A single leucine sits at the middle of this binding site, in a helix of the DNA-binding domain of a bacterial RNA polymerase sigma factor 54 protein. A proline and a valine join it in a small hydrophobic patch, ringed by charged side chains. The binder is an antibody Fv, with residues numbered sequentially along each chain. All structures and effects here come from computational prediction, and none has been confirmed by experiment.

The target sequence is MVNKDGDEISTIEIKKTLKLIIESEDKAKPLSDIELSENLSNKGYKVARRTVSKYREQLDIPVARLRKELQ

The starting design is VH: EVQLVQSGAEVKKPGESLKISCKGSGYDFTGVLIGWVRQMPGKGLEWMGDIYIGNLRTYYSEKFKVQVTISADKSISTAYLQWSSLKASDTAMYYCARSLTNSQLAFGYWGQGTLVTVSS VL: DIVMTQTPLSLSVTPGQPASISCRSSQSLLDDDLIELLHWYLQKPGQSPQLLIYEASNRFEGVPDRFSGSGSGTDFTLKISRVEAEDVGVYYCMQEVEVPGTFGQGTKVEIK

The predicted pose of the binder on its target:
């Protein structure tokens, strides 16, 4: 299980960080997947937009439009 | 198999209330967007609003925002469209539809429609 | 509101011939993630609408490969390479880039 354990740990850490970024976002202006990818990069995680979208979906977190709070 | 089954046709009088339903099966109800689409007789499709089941947030067309209420009951996998006071101009076919995923919001699955007729 | 304009509004096609439907939007349909939020639906006579193409160019499951979508920004096209009898009905484009979502007026496709 050599390959699985290394890749699995990295994915778990990235998903955890992604969830925290989304939890702290301004819900009047939720972050796009591109902006989430940029936020992850600033924290040392090089993750493409498509991978961000995939991880977000796996966490049952919807696209920005469905997280937006309207006044 | 994904299915959306809507409540049956309604014949109502102006001023009456109405709540129509859209029951989902064959998928996890909590991870999708449910939208409501109106089709007036002989006319095209109009988006009325939608609800994301995961957080129960609703979004409305301004045209319908005061006219209808969209809601859901997760425990029975059902979304609702509700009028407090029907008008003759509410006579139409009403469809519910489900998004592909929580990111791809195109309506991939449609109910059979509920015909609402409002006349004296 | 984003206005969606379809052309033509009606199309009569000889079986086996191609058909092309245009959808023009009053604003760009490109979202903040660079995805074209334009979808195509077909409503066959007496039936509920069904999804054909999502995000401008992706065929939905079970949709025959004679259907294709293209375009970007404000100009989009649905093509049917060879129209069959089962393709008759009204075709709608729809945008979801902003609230409210809006449909085009529809294009009625008939066999002549």

At the start, heavy L33, Y52, Y59 and L105 surround that leucine, target L66. Heavy N102 pairs its backbone with target V63, heavy S103 hydrogen bonds to target R56 and E57, and heavy R57 forms a salt bridge with target E69. Light D33 and L34 hold a second patch around target I34. Each step starts from the best design so far, and its mutations are kept only if they improve on it.

What does heavy R57Y + Y59Q + N102L do? It is predicted to be neutral. The tyrosine still touches target E69 but forms no salt bridge, and the glutamine gives up the packing on target L66. The leucine keeps the backbone bond and lies against target D60 and P62. Gains and losses may cancel here.

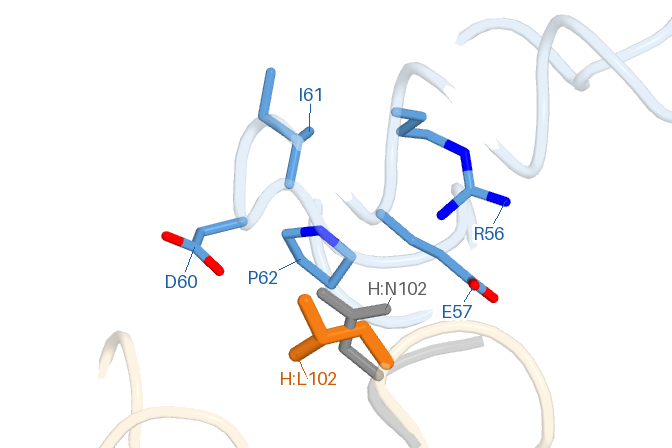
Heavy N102L, with the old side chain in gray, the new one in orange, and target residues including E57, D60 and P62 in blue. The close-ups each come from a single predicted structure, whose polar contacts are dashed; the text follows the consensus of the predictions, so the two can differ.

How does heavy Y52F + N102E with light D33Y fare? It is computed to be strongly unfavorable, and no reliable pose emerges. Light D33 had hydrogen bonded to target S32 and the backbone of target D33 and I34, a job that probably suits a bulky tyrosine poorly. The new glutamate may also repel target E57.

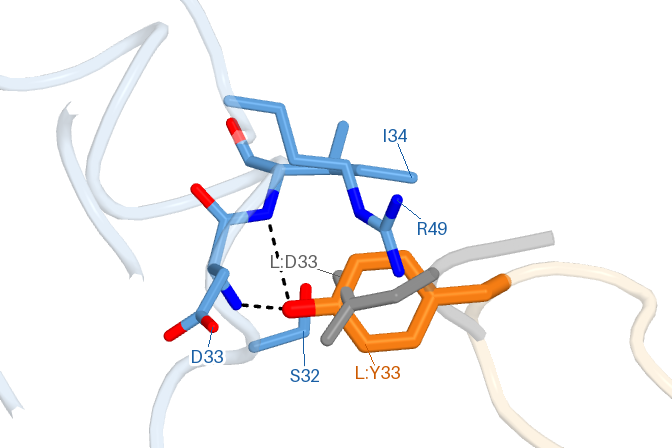
Light D33Y beside target S32, D33, I34 and R49.

What about heavy R57D with light D33L? The pair underperforms badly in silico, leaving the binder's placement uncertain. Both mutations plausibly contribute: aspartate puts a negative charge where arginine paired with target E69, and a leucine side chain cannot make the hydrogen bonds of light D33.

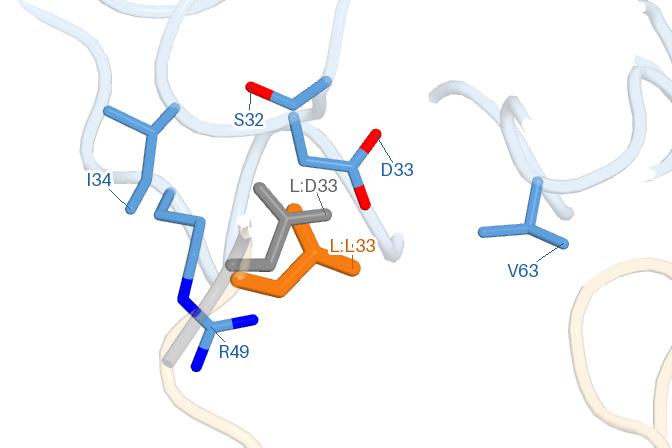
Light D33L, laid onto the earlier pose, near target S32, D33, I34 and R49.

What comes of heavy R57L + N102A + S103W? It is predicted to be highly deleterious. There is no dependable structure to inspect, but all three original side chains touched target glutamates. Tryptophan may also be too large for the serine's place beside target R56 and E57.

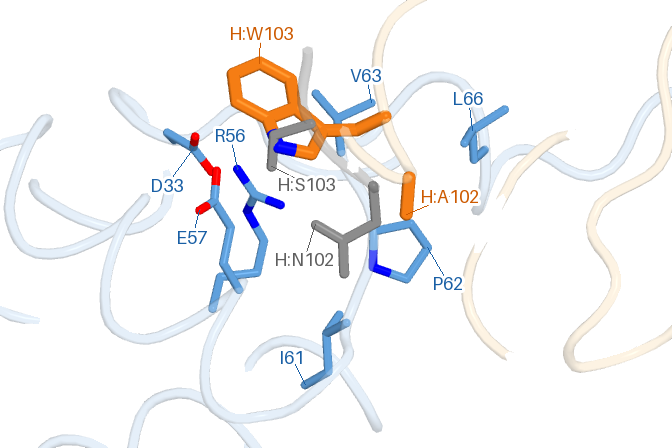
Heavy S103W + N102A, laid onto the earlier pose, near target R56, E57, P62 and V63.

And heavy N102L + S103V with light D32M? This is computed to be very unfavorable, with no settled pose. The same leucine appeared in a neutral combination, and light D32 only grazed the target. Some suspicion therefore falls on the valine, which lacks the hydroxyl that served target R56 and E57.

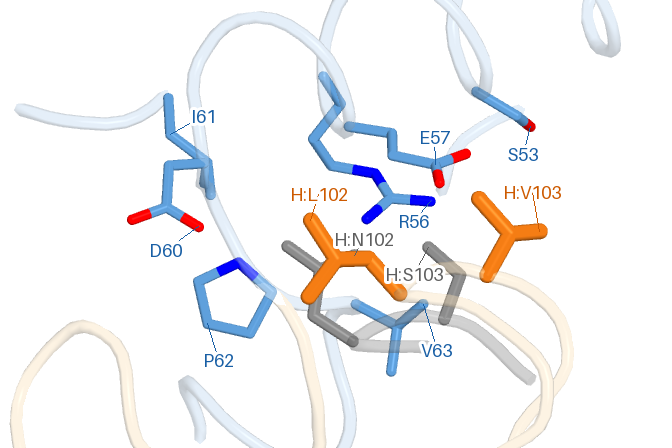
Heavy N102L + S103V alongside target R56, E57, P62 and V63.

What happens with heavy N102K and light D33Y? The variant underperforms by a wide margin in silico and cannot be placed reliably. Losing the hydrogen bonds of light D33 is again a plausible cause, although the lysine's effect cannot be separated from it.

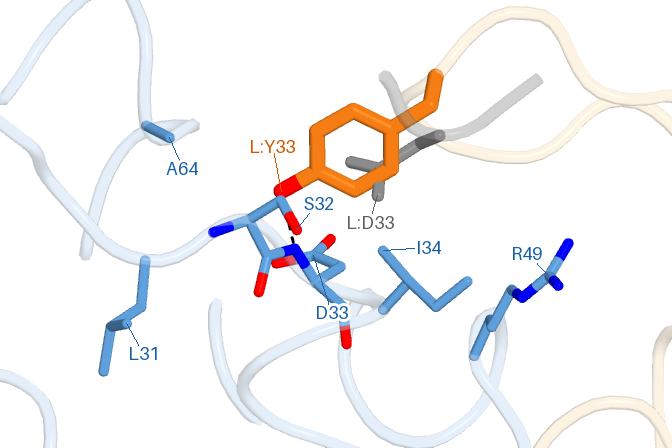
Light D33Y among target L31, S32, D33, I34 and R49.

Where does heavy D50E + R57A + L105F lead? It is predicted to be severely deleterious, with no trustworthy pose. Heavy D50 had no steady contact to lose. Alanine, however, cannot pair with target E69, and phenylalanine may crowd target V63 and L66 where leucine fitted.

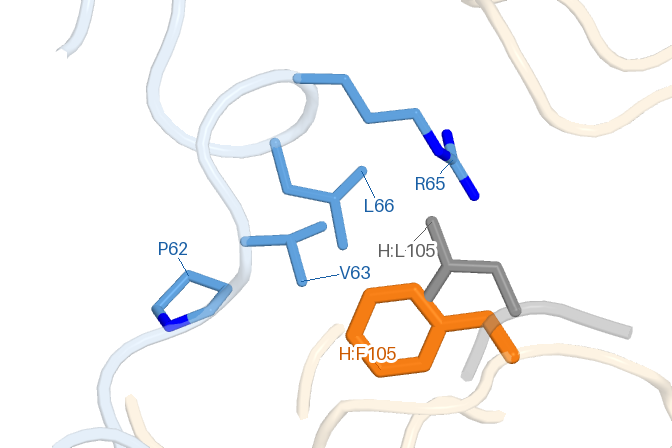
Heavy L105F next to target P62, V63, R65 and L66.

What does heavy N102M do alone? It is predicted to be beneficial and is carried forward. Methionine keeps the backbone bond to target V63 and the packing on E57 and P62, while also reaching target D60 and I61. Its long, flexible side chain seems to follow this loop well enough to outweigh some packing lost by heavy R57 and S103.

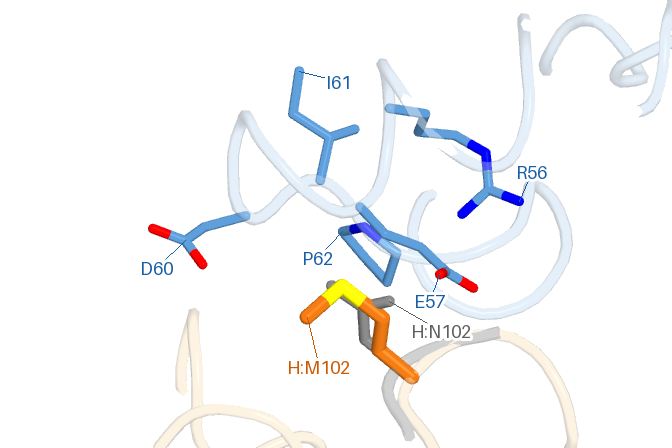
Heavy N102M against target E57, D60, I61 and P62.

How does heavy R57K compare? It is computed to be neutral, so arginine stays. Lysine trades the salt bridge with target E69 for a hydrogen bond to the backbone of target K68, suggesting that this particular charge pair is replaceable.

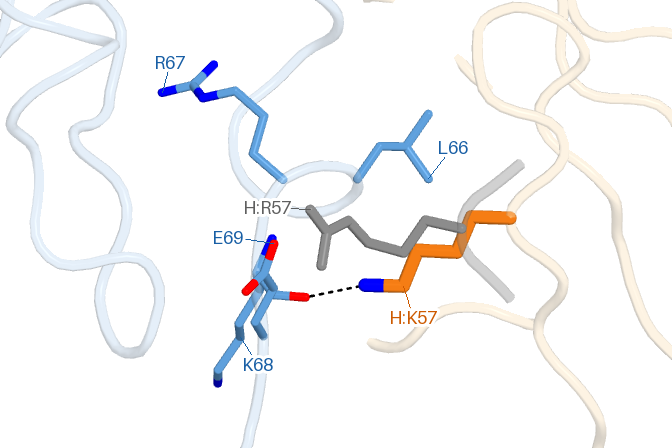
Heavy R57K near target L66, R67, K68 and E69.

What is the effect of light D33E? The mutation is predicted to be strongly deleterious. Glutamate keeps the bonds to the backbone of target D33 and I34 but no longer rests against target R49, and heavy L105 loses touch with target R65. Since the charge is unchanged, the extra length is the likely problem, perhaps nudging the whole binder out of position.

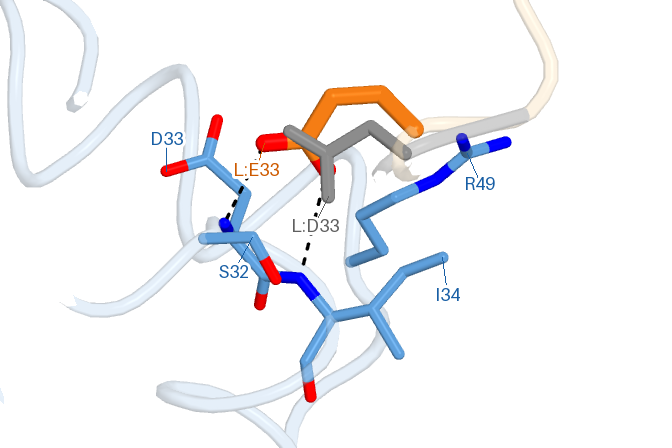
Light D33E with target S32, D33, I34 and R49.

What follows from heavy Y52I with light E96Q + V99I? The combination underperforms in silico. Heavy I52 still meets target P62 and L66, but light Q96 loses a salt bridge to target R65, and light I99 leaves target L70. New hydrogen bonds elsewhere apparently fail to compensate, as heavy L33 and M102 also lose packing.

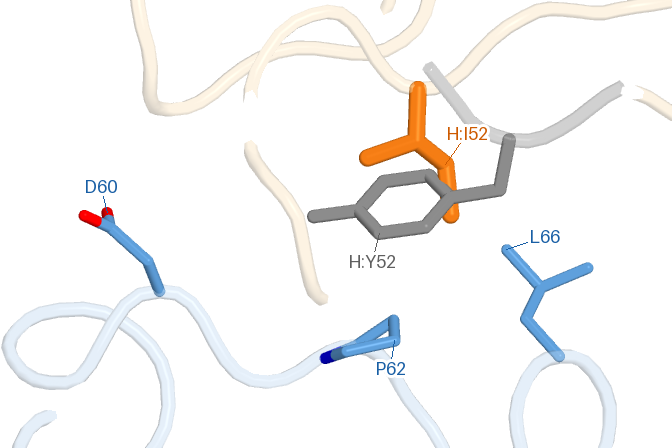
Heavy Y52I beside target D60, P62 and L66.

And heavy Y52I by itself? It is computed to be highly unfavorable. Isoleucine touches the same target residues as tyrosine, yet heavy M102 slips off target E57 and D60, and heavy L105 off target V63. The aromatic ring may help position its neighbors. This mutation could account for the previous step's loss without the light chain changes.

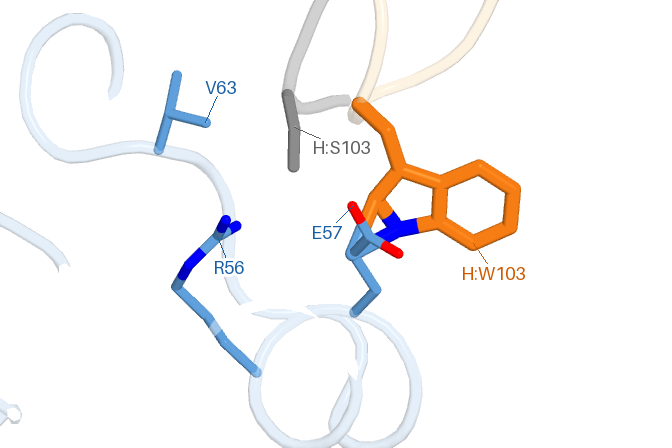
Heavy S103W near target R56, E57 and V63.

Before that comparison is taken further, what about heavy N55Y + S103W? It is predicted to be very deleterious, with no reliable pose. Heavy N55 only brushed target L66, whereas heavy S103 bonded to target R56 and E57. Tryptophan is again a suspect, though either large ring could obstruct the fit.

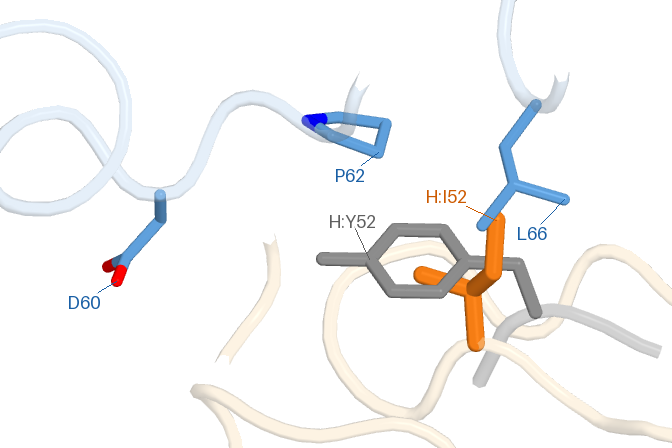
Heavy Y52I with target D60, P62 and L66.

How does heavy L105V with light L37I turn out? It underperforms sharply in silico. Heavy L105 spanned target V63, R65 and L66, while the shorter valine reaches only L66. Light I37 gains packing on target R65, apparently too little to make up for it.

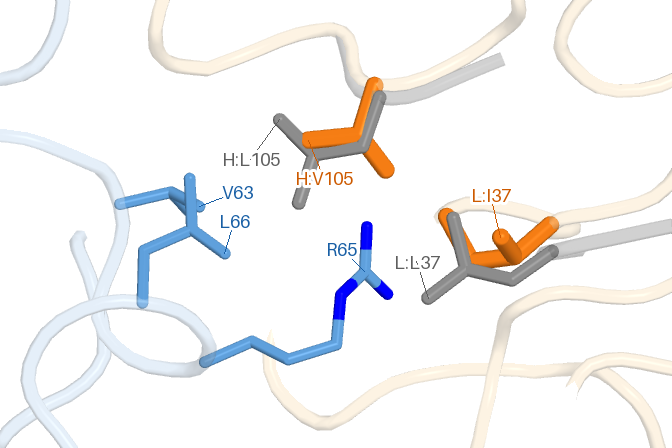
Heavy L105V and light L37I around target V63, R65 and L66.

What does heavy T101S with light L37V + E96Q bring? It is computed to be favorable and becomes the best design so far. The contacts do not explain why. Heavy S101 only grazes target E57, as threonine did, and both light positions let go of target R65, giving up a salt bridge. No single mutation can take the credit.

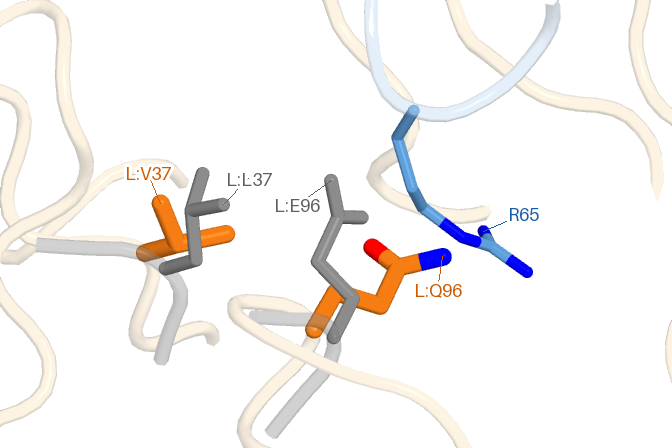
Light E96Q + L37V near target R65.

What about heavy Y59M + M102I? This pair is predicted to be strongly deleterious. Heavy Y59 bonded to the backbone of target R65 and K68 and lay against target L66 and L70, and methionine does none of this. Heavy L33 also loses target L66. Isoleucine keeps the contacts of heavy M102, so the missing tyrosine is the likelier cause.

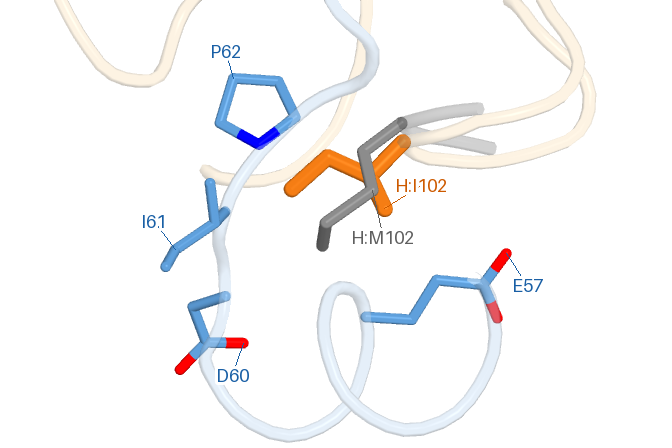
Heavy M102I against target E57, D60, I61 and P62.

How does heavy S103T with light V37L fare? It outperforms in silico, and both mutations are kept. Threonine preserves the hydrogen bonds to target R56 and E57, which the similarly shaped valine could not offer. The restored light L37 has no steady target contact. Threonine's branch might stiffen the loop, but the unchanged contacts leave the gain unexplained.

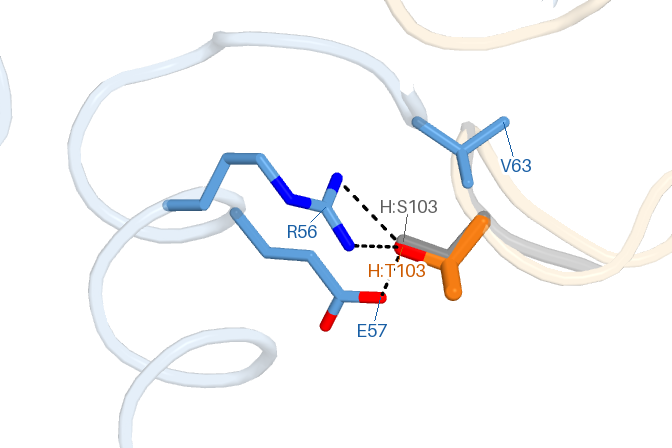
Heavy S103T beside target R56, E57 and V63.

What happens with heavy M102N + T103S and light Q96M? The result is computed to be very unfavorable. Asparagine keeps the backbone bond but loses the packing on target E57 and D60, consistent with methionine's earlier advantage. Serine retains its hydrogen bonds and light M96 has no steady contact, though either could add to the loss.

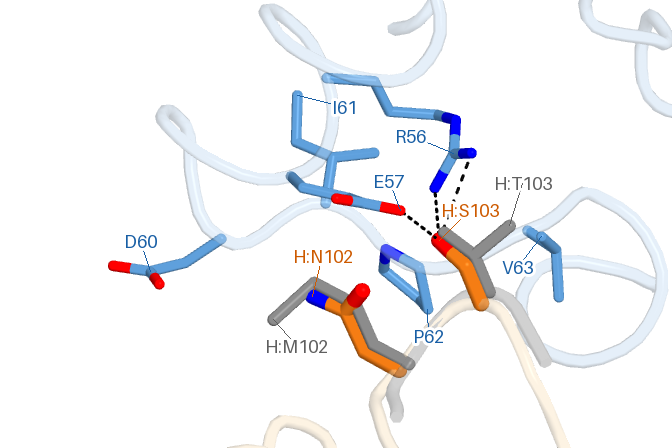
Heavy M102N + T103S alongside target R56, E57, D60 and P62.

The best design overall carries heavy T101S + N102M + S103T and light E96Q. It far outperforms the start in silico, and its interface is predicted with confidence.

Its sequence is VH: EVQLVQSGAEVKKPGESLKISCKGSGYDFTGVLIGWVRQMPGKGLEWMGDIYIGNLRTYYSEKFKVQVTISADKSISTAYLQWSSLKASDTAMYYCARSLSMTQLAFGYWGQGTLVTVSS VL: DIVMTQTPLSLSVTPGQPASISCRSSQSLLDDDLIELLHWYLQKPGQSPQLLIYEASNRFEGVPDRFSGSGSGTDFTLKISRVEAEDVGVYYCMQQVEVPGTFGQGTKVEIK

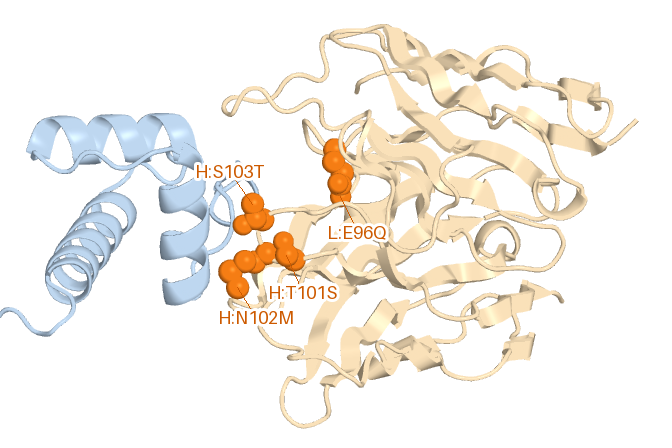
The whole complex, with the target in pale blue, the binder in pale orange, and side chains that differ from the start as orange spheres.

The predictions favor a binder that encloses target L66 and its neighbors with leucines at heavy 33 and 105 and tyrosines at heavy 52 and 59. At heavy 102 they favor methionine, which lies along the target from E57 to P62 and is the only gain isolated to one mutation. Heavy 103 appears to want a small side chain with a hydroxyl for target R56 and E57. Light 33 does best as a short aspartate that bonds to the target backbone, despite the like charge of target D33 nearby.

Salt bridges look more negotiable: heavy R57 can become lysine, and target R65 ends up paired with heavy D50 in place of light E96. The predictions argue against bulk at heavy 103, a longer or hydrophobic side chain at light 33, loss of the ring at heavy 52, and combinations that resize heavy L105.